Substitutions in a minibinder against the Pedobacter YubB ferredoxin-like domain-containing protein

Target, YubB ferredoxin-like domain-containing protein: MANHVFNEVNFHGPDSDLMVAAHFFEQMEACEPKTEEGQWPHFFIEMPKHFFAYIEAAHLPGMLRVEYQTDWYPNPEDLVIIASHFGLDFESSYVEHGNGYYGACRFRYDDGRFLHTWLQESDLMQIGYDDQKREYLYNELRFKFQGNCYNHVLKEKLDALEQHLGLSRGR

Starting binder: GREIILRVTVEREDLGGGNATYTVTVERISPDEILIPDDPNTNEFIVLADEDDDPEILAHAIESGVEVAIAVLRRRAQ

Predicted starting complex, target first:
Amino acid sequence: MANHVFNEVNFHGPDSDLMVAAHFFEQMEACEPKTEEGQWPHFFIEMPKHFFAYIEAAHLPGMLRVEYQTDWYPNPEDLVIIASHFGLDFESSYVEHGNGYYGACRFRYDDGRFLHTWLQESDLMQIGYDDQKREYLYNELRFKFQGNCYNHVLKEKLDALEQHLGLSRGR
Amino acid sequence: GREIILRVTVEREDLGGGNATYTVTVERISPDEILIPDDPNTNEFIVLADEDDDPEILAHAIESGVEVAIAVLRRRAQ
């Protein structure tokens, strides 16, 4: 029995490209056979790493939101292949509940920059819980849902990393 | 030939406080060239990890990053 990983992805770019990508994900969900190879279109030369299970896609102005599951691991390499094909940026987050792994990724198409981090024990130790209000506490912020709190911390970590790299590598 | 040789470099930077970055650089190297090219076929990605991380998760993240870098380089060559 595989540990399920729940993935959330926001693709960014021109709406015409996002619309084509949304249709691509709809075709992946409708695939036959239900295998990595059956799901992956023939015009990709790369081999898929993971099957995208239970794909839900919603196209919004300037953004395509996609949710899906993978077994054991997140699959950001598959997302990069897709994003690179359509000329899109993305940010994603994932959770694996069995082992308590919570992570996030960012990809920028124009320079190929890819960032990946996850919550560490030291991060989790900074998060409190108010039993009376049933809220998560982080740096004076309150979150009704754990996922929103964890995503906030992950966003801070990636933002700090981008700032560090921008100041130290490229001006 | 259509054989491509890639150089993969993993550099660790200690950020302090138990955090580190792992920068993976993938470089296309021609098998017929002696010189290390100063060219745009290089790509890099960055994994932010802690020193106490499960080594299996870190290894998978680095491996995924290598695959990401290869995918980017392949797409740029087209």

All structures and outcomes here were computed predictions, with nothing measured in a lab.

1. Changing binder aspartate 53 to alanine and glutamate 67 to arginine left predicted binding unchanged. Asp53, in a loop, had hydrogen-bonded to target Trp118 and Gln120, which alanine only grazed. In the helix, Glu67 had formed a salt bridge with target Lys49, whereas arginine lay against target Pro48. Neither set of polar contacts appeared essential, and the starting design remained the parent, the best design so far.

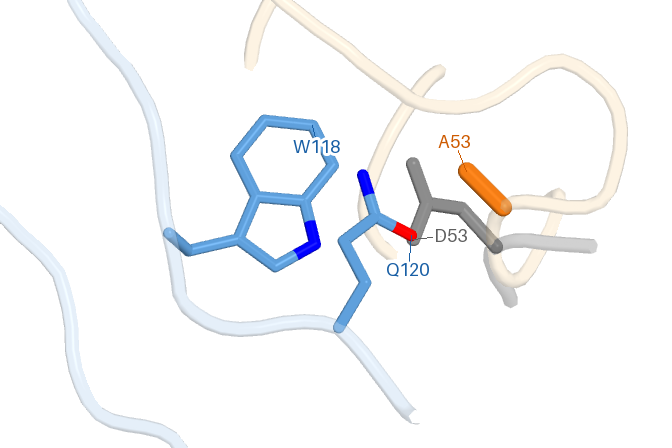
Aspartate 53 to alanine beside target Trp118 and Gln120, with the old side chain gray, the new one orange and target residues blue. Each close-up shows one of several predicted models, with close polar atoms joined by dashes; the text goes by what most predictions agree on, which may be fewer bonds.

2. With aspartate 53 to alanine alone, predicted binding was again unchanged. The hydrogen bonds to target Trp118 and Gln120 disappeared, while binder Asp50 gained one to target Ser122, which may have offset the loss. The parent was retained.

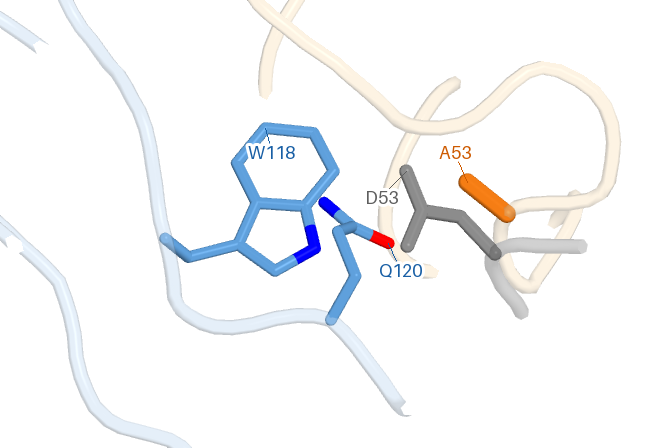
Aspartate 53 to alanine, with target Trp118 and Gln120.

3. Aspartate 50 to threonine, in the binder's third strand, made no appreciable difference to predicted binding and was not kept. Both side chains rested against target Gln120, suggesting that this contact did not need a negative charge.

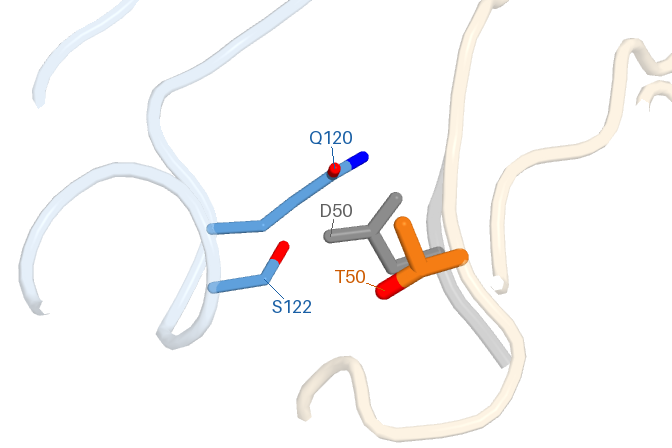
Aspartate 50 to threonine, near target Gln120 and Ser122.

4. Glutamate 44 to arginine was paired with valine 68 to isoleucine, and predicted binding stayed level. Binder loop residue 44 only skimmed the target with either charge. In the helix, isoleucine preserved valine's contacts with target Glu77, Val80 and Phe114 and also reached Pro76. The extra methyl group seemed to be accommodated, but the pair was not adopted.

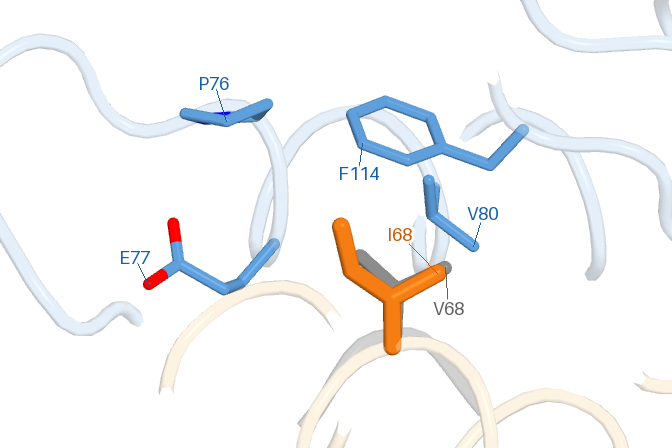
Valine 68 to isoleucine among target Pro76, Glu77, Val80 and Phe114.

5. Valine 68 to leucine reduced predicted binding. Valine had sat against target Glu77, Val80 and Phe114, but the leucine variant could not be placed reliably, so its contacts were unknown. Leucine branches farther from the backbone than valine or isoleucine, and that shape may have fitted poorly between the target's helix and strand. Val68 stayed.

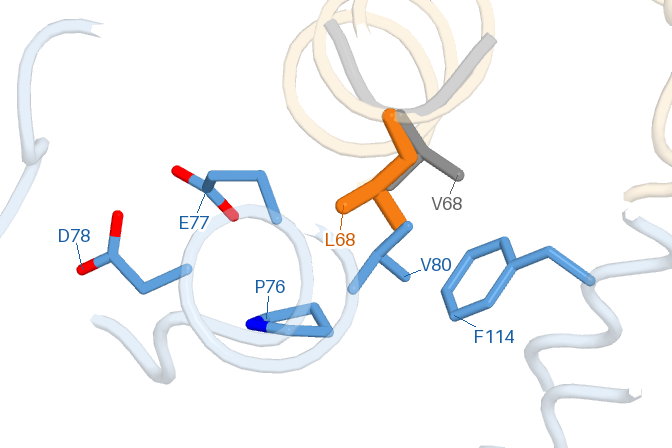
Valine 68 to leucine, with target Pro76, Glu77, Val80 and Phe114.

6. Changing valine 68 to tyrosine also reduced predicted binding and was rejected. No dependable arrangement of the complex emerged. A large aromatic ring plausibly needed more room than valine had occupied beside target Val80 and Phe114.

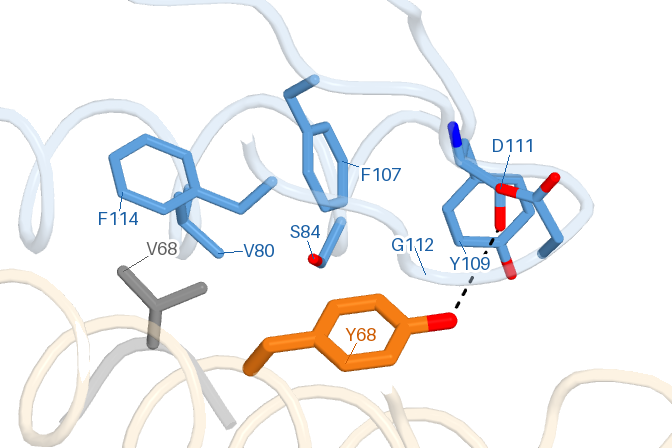
Valine 68 to tyrosine, with target Val80, Ser84, Phe107 and Phe114.

7. Together, glutamate 44 to aspartate and phenylalanine 45 to valine improved predicted binding. Glu44 had brushed target Gly112, Arg113 and Phe114, while the shorter aspartate made no consistent contact. In the third strand, Val45 lay against target Phe114 just as phenylalanine had. Valine's preference for strands may have helped, but the contacts did not explain the gain and neither substitution was tested alone. Both passed into the new parent.

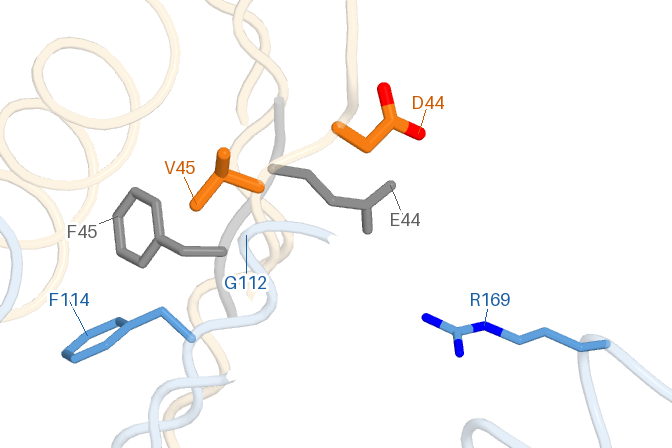
Glutamate 44 to aspartate and phenylalanine 45 to valine, with target Gly112, Phe114 and Arg169.

8. When leucine 58 to methionine was combined with valine 68 to tyrosine, predicted binding was greatly reduced. In the parent's helix, Leu58 had lightly touched target Trp118, and Val68 had nestled against target Glu77, Val80 and Phe114. The variant had no trustworthy placement and was discarded. Trial 6 made tyrosine the likelier cause, although methionine could have contributed.

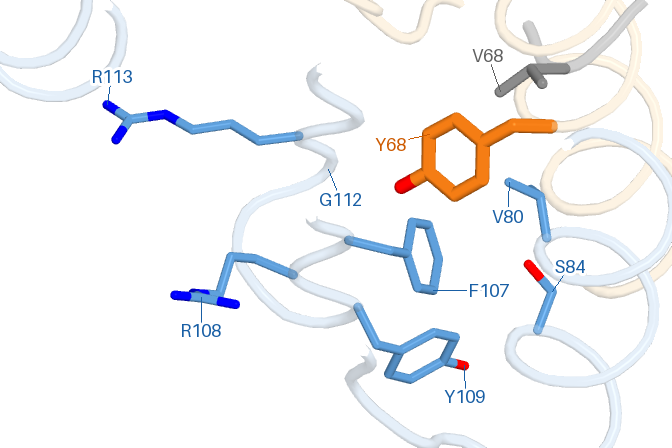
Valine 68 to tyrosine, with target Val80, Ser84, Phe107 and Tyr109.

9. Leucine 35 to arginine left predicted binding unchanged. Neither residue made lasting contact with the target from this binder loop, which probably explained why a charge could replace a hydrophobic group. The parent kept Leu35.

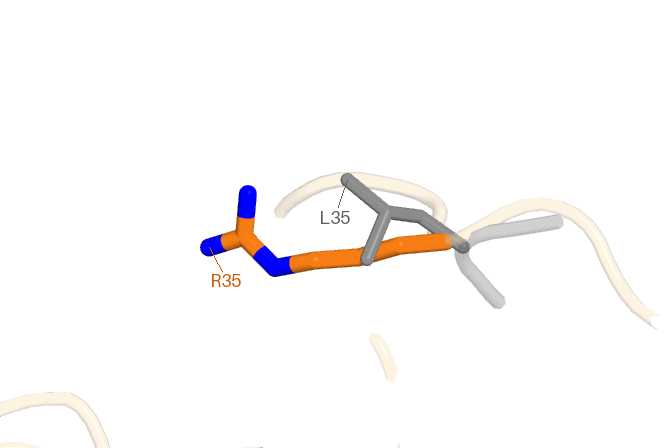
Leucine 35 to arginine, with no target residue near enough to draw.

10. After glutamate 51 to lysine and aspartate 52 to asparagine, predicted binding was about the same. These binder loop positions had no stable target contact before or after. Elsewhere, binder Glu67 lost its salt bridge to target Lys49 but also its closeness to the like-charged target Glu77, changes that may have balanced. Neither substitution was carried forward.

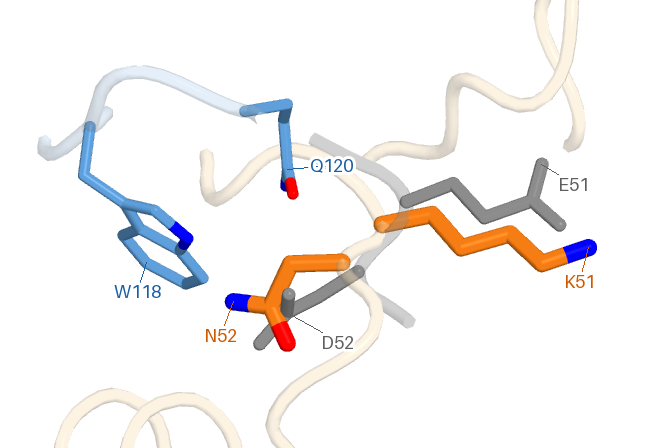
Glutamate 51 to lysine and aspartate 52 to asparagine, with target Trp118 and Gln120.

11. Shortening glutamate 67 to aspartate left predicted binding essentially unchanged. Aspartate still formed the salt bridge with target Lys49 and still lay near the negative charge of target Glu77. Either acid seemed to serve on this part of the binder helix, and Glu67 remained.

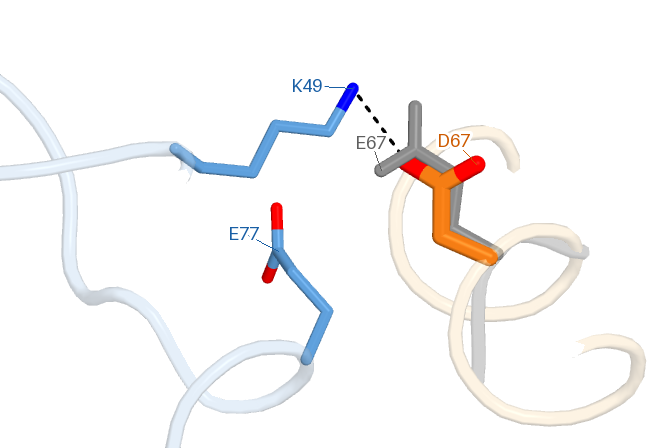
Glutamate 67 to aspartate, beside target Lys49 and Glu77.

12. Aspartate 53 to alanine, tried on the current parent, improved predicted binding and was kept. Here Asp53 had only grazed target Gln120 and Glu121, without the hydrogen bonds it made in the starting design. Alanine lightly touched target Trp118 and Gln120, and binder Asp44 gained a backbone hydrogen bond with target Phe114. The contrast with trial 2 suggested that removing this acid, near the acidic target Glu121, paid off only when it had no hydrogen bonds to lose.

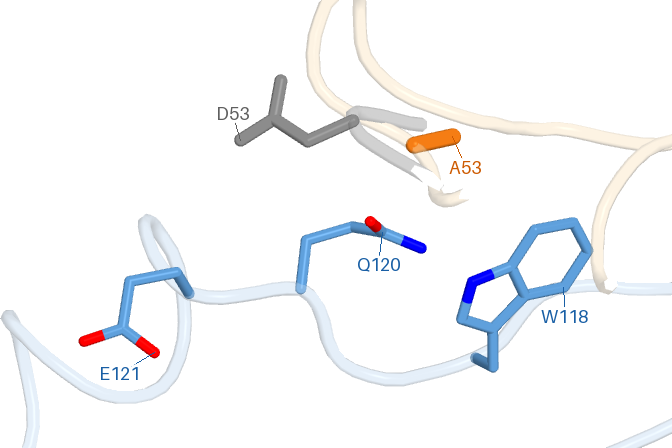
Aspartate 53 to alanine, with target Trp118, Gln120 and Glu121.

13. With aspartate 44 to threonine, predicted binding held steady. In this parent, Asp44 had leaned on target Arg113 and formed a salt bridge with target Arg169. Threonine lost these but kept the backbone hydrogen bond with target Phe114. New hydrogen bonds from binder Asn43 and Arg76 to the target backbone at Tyr109 through Asp111 may have compensated. The parent was not replaced.

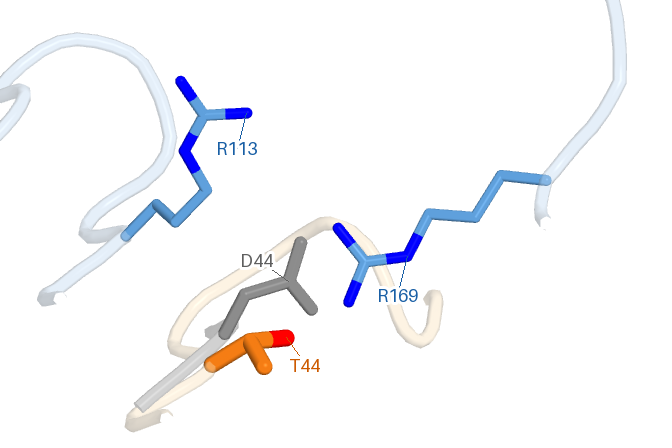
Aspartate 44 to threonine, with target Arg113 and Arg169.

14. Glutamate 67 to valine reduced predicted binding and was dropped. Valine still touched target Glu77 but lost the packing and salt bridge with target Lys49. The bridge alone was an unlikely explanation, since it had vanished without penalty in trials 1 and 10. With aspartate and, in an earlier parent, arginine tolerated, a hydrophobic residue may have suited these charged surroundings poorly, or valine's branching may have strained the helix.

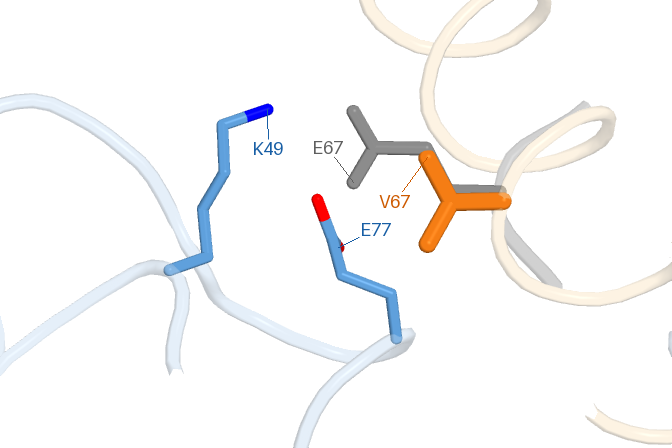
Glutamate 67 to valine, beside target Lys49 and Glu77.

15. On changing isoleucine 46 to glutamate, predicted binding was reduced. This residue of the binder's third strand kept its backbone hydrogen bonds with target Phe114 and His116. Isoleucine had lain against target Leu115, Leu161 and Leu165; glutamate no longer met Leu161, and binder Asp44 lost its backbone bond to target Phe114. Placing a charge among leucines was probably costly, and Ile46 was retained.

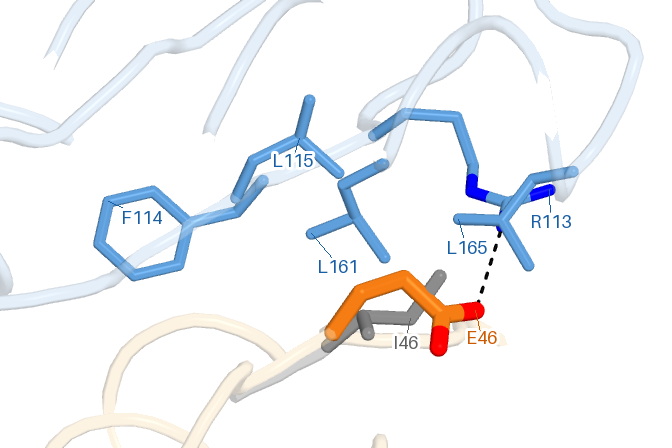
Isoleucine 46 to glutamate, with target Phe114, Leu115, Leu161 and Leu165.

16. Isoleucine 57 to phenylalanine improved predicted binding. From the binder helix, isoleucine had contacted target Tyr101 and Trp118. Phenylalanine kept those neighbors and extended to target Tyr73, Pro74 and Tyr94. Its broad ring probably filled this aromatic-rich site more completely, and the substitution was kept.

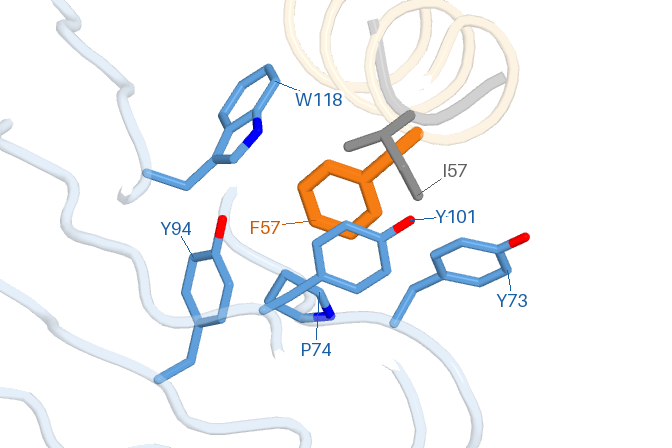
Isoleucine 57 to phenylalanine among target Tyr73, Pro74, Tyr94, Tyr101 and Trp118.

The best design of the series combined glutamate 44 to aspartate, phenylalanine 45 to valine, aspartate 53 to alanine and isoleucine 57 to phenylalanine. Its predicted binding was greatly improved over the start, and its interface was modelled with confidence.

Final binder: GREIILRVTVEREDLGGGNATYTVTVERISPDEILIPDDPNTNDVIVLADEDADPEFLAHAIESGVEVAIAVLRRRAQ

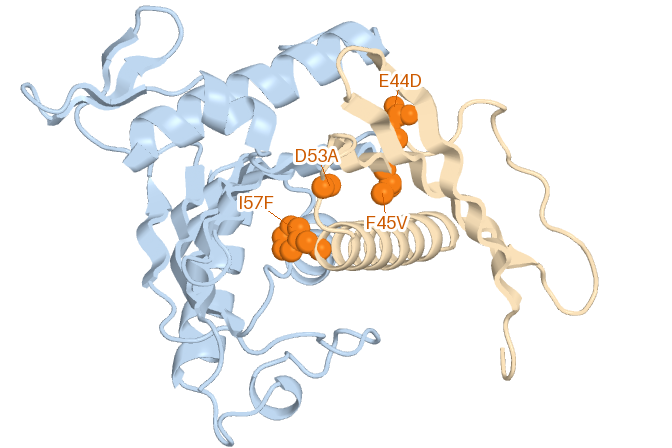
The whole final complex, with the target pale blue, the binder pale orange and side chains that differ from the start as orange spheres.

The predictions favored a binder that paired a strand with the target's strand and laid a helix alongside. Binder Asp44, Ile46 and Leu48 made backbone hydrogen bonds along target Phe114 to Thr117, while binder Val47, Ala49, Leu58 and Ala61 gathered around target Trp118. Position 46 did better with a hydrophobic side chain than with an acid against the target's leucines. Valine at 45 was favored in combination with aspartate at 44.

On the binder helix, the predictions favored an aromatic ring at 57, facing the target's tyrosines and Trp118, and a compact, beta-branched residue at 68, facing target Val80 and Phe114. Position 67 accepted charged side chains. In the loop before the helix, alanine at 53 helped only in the later parent, and the substitutions tried at 35 and at 50 through 52 mattered little. For predicted binding, the choices to avoid were glutamate at 46, valine at 67, and leucine or tyrosine at 68.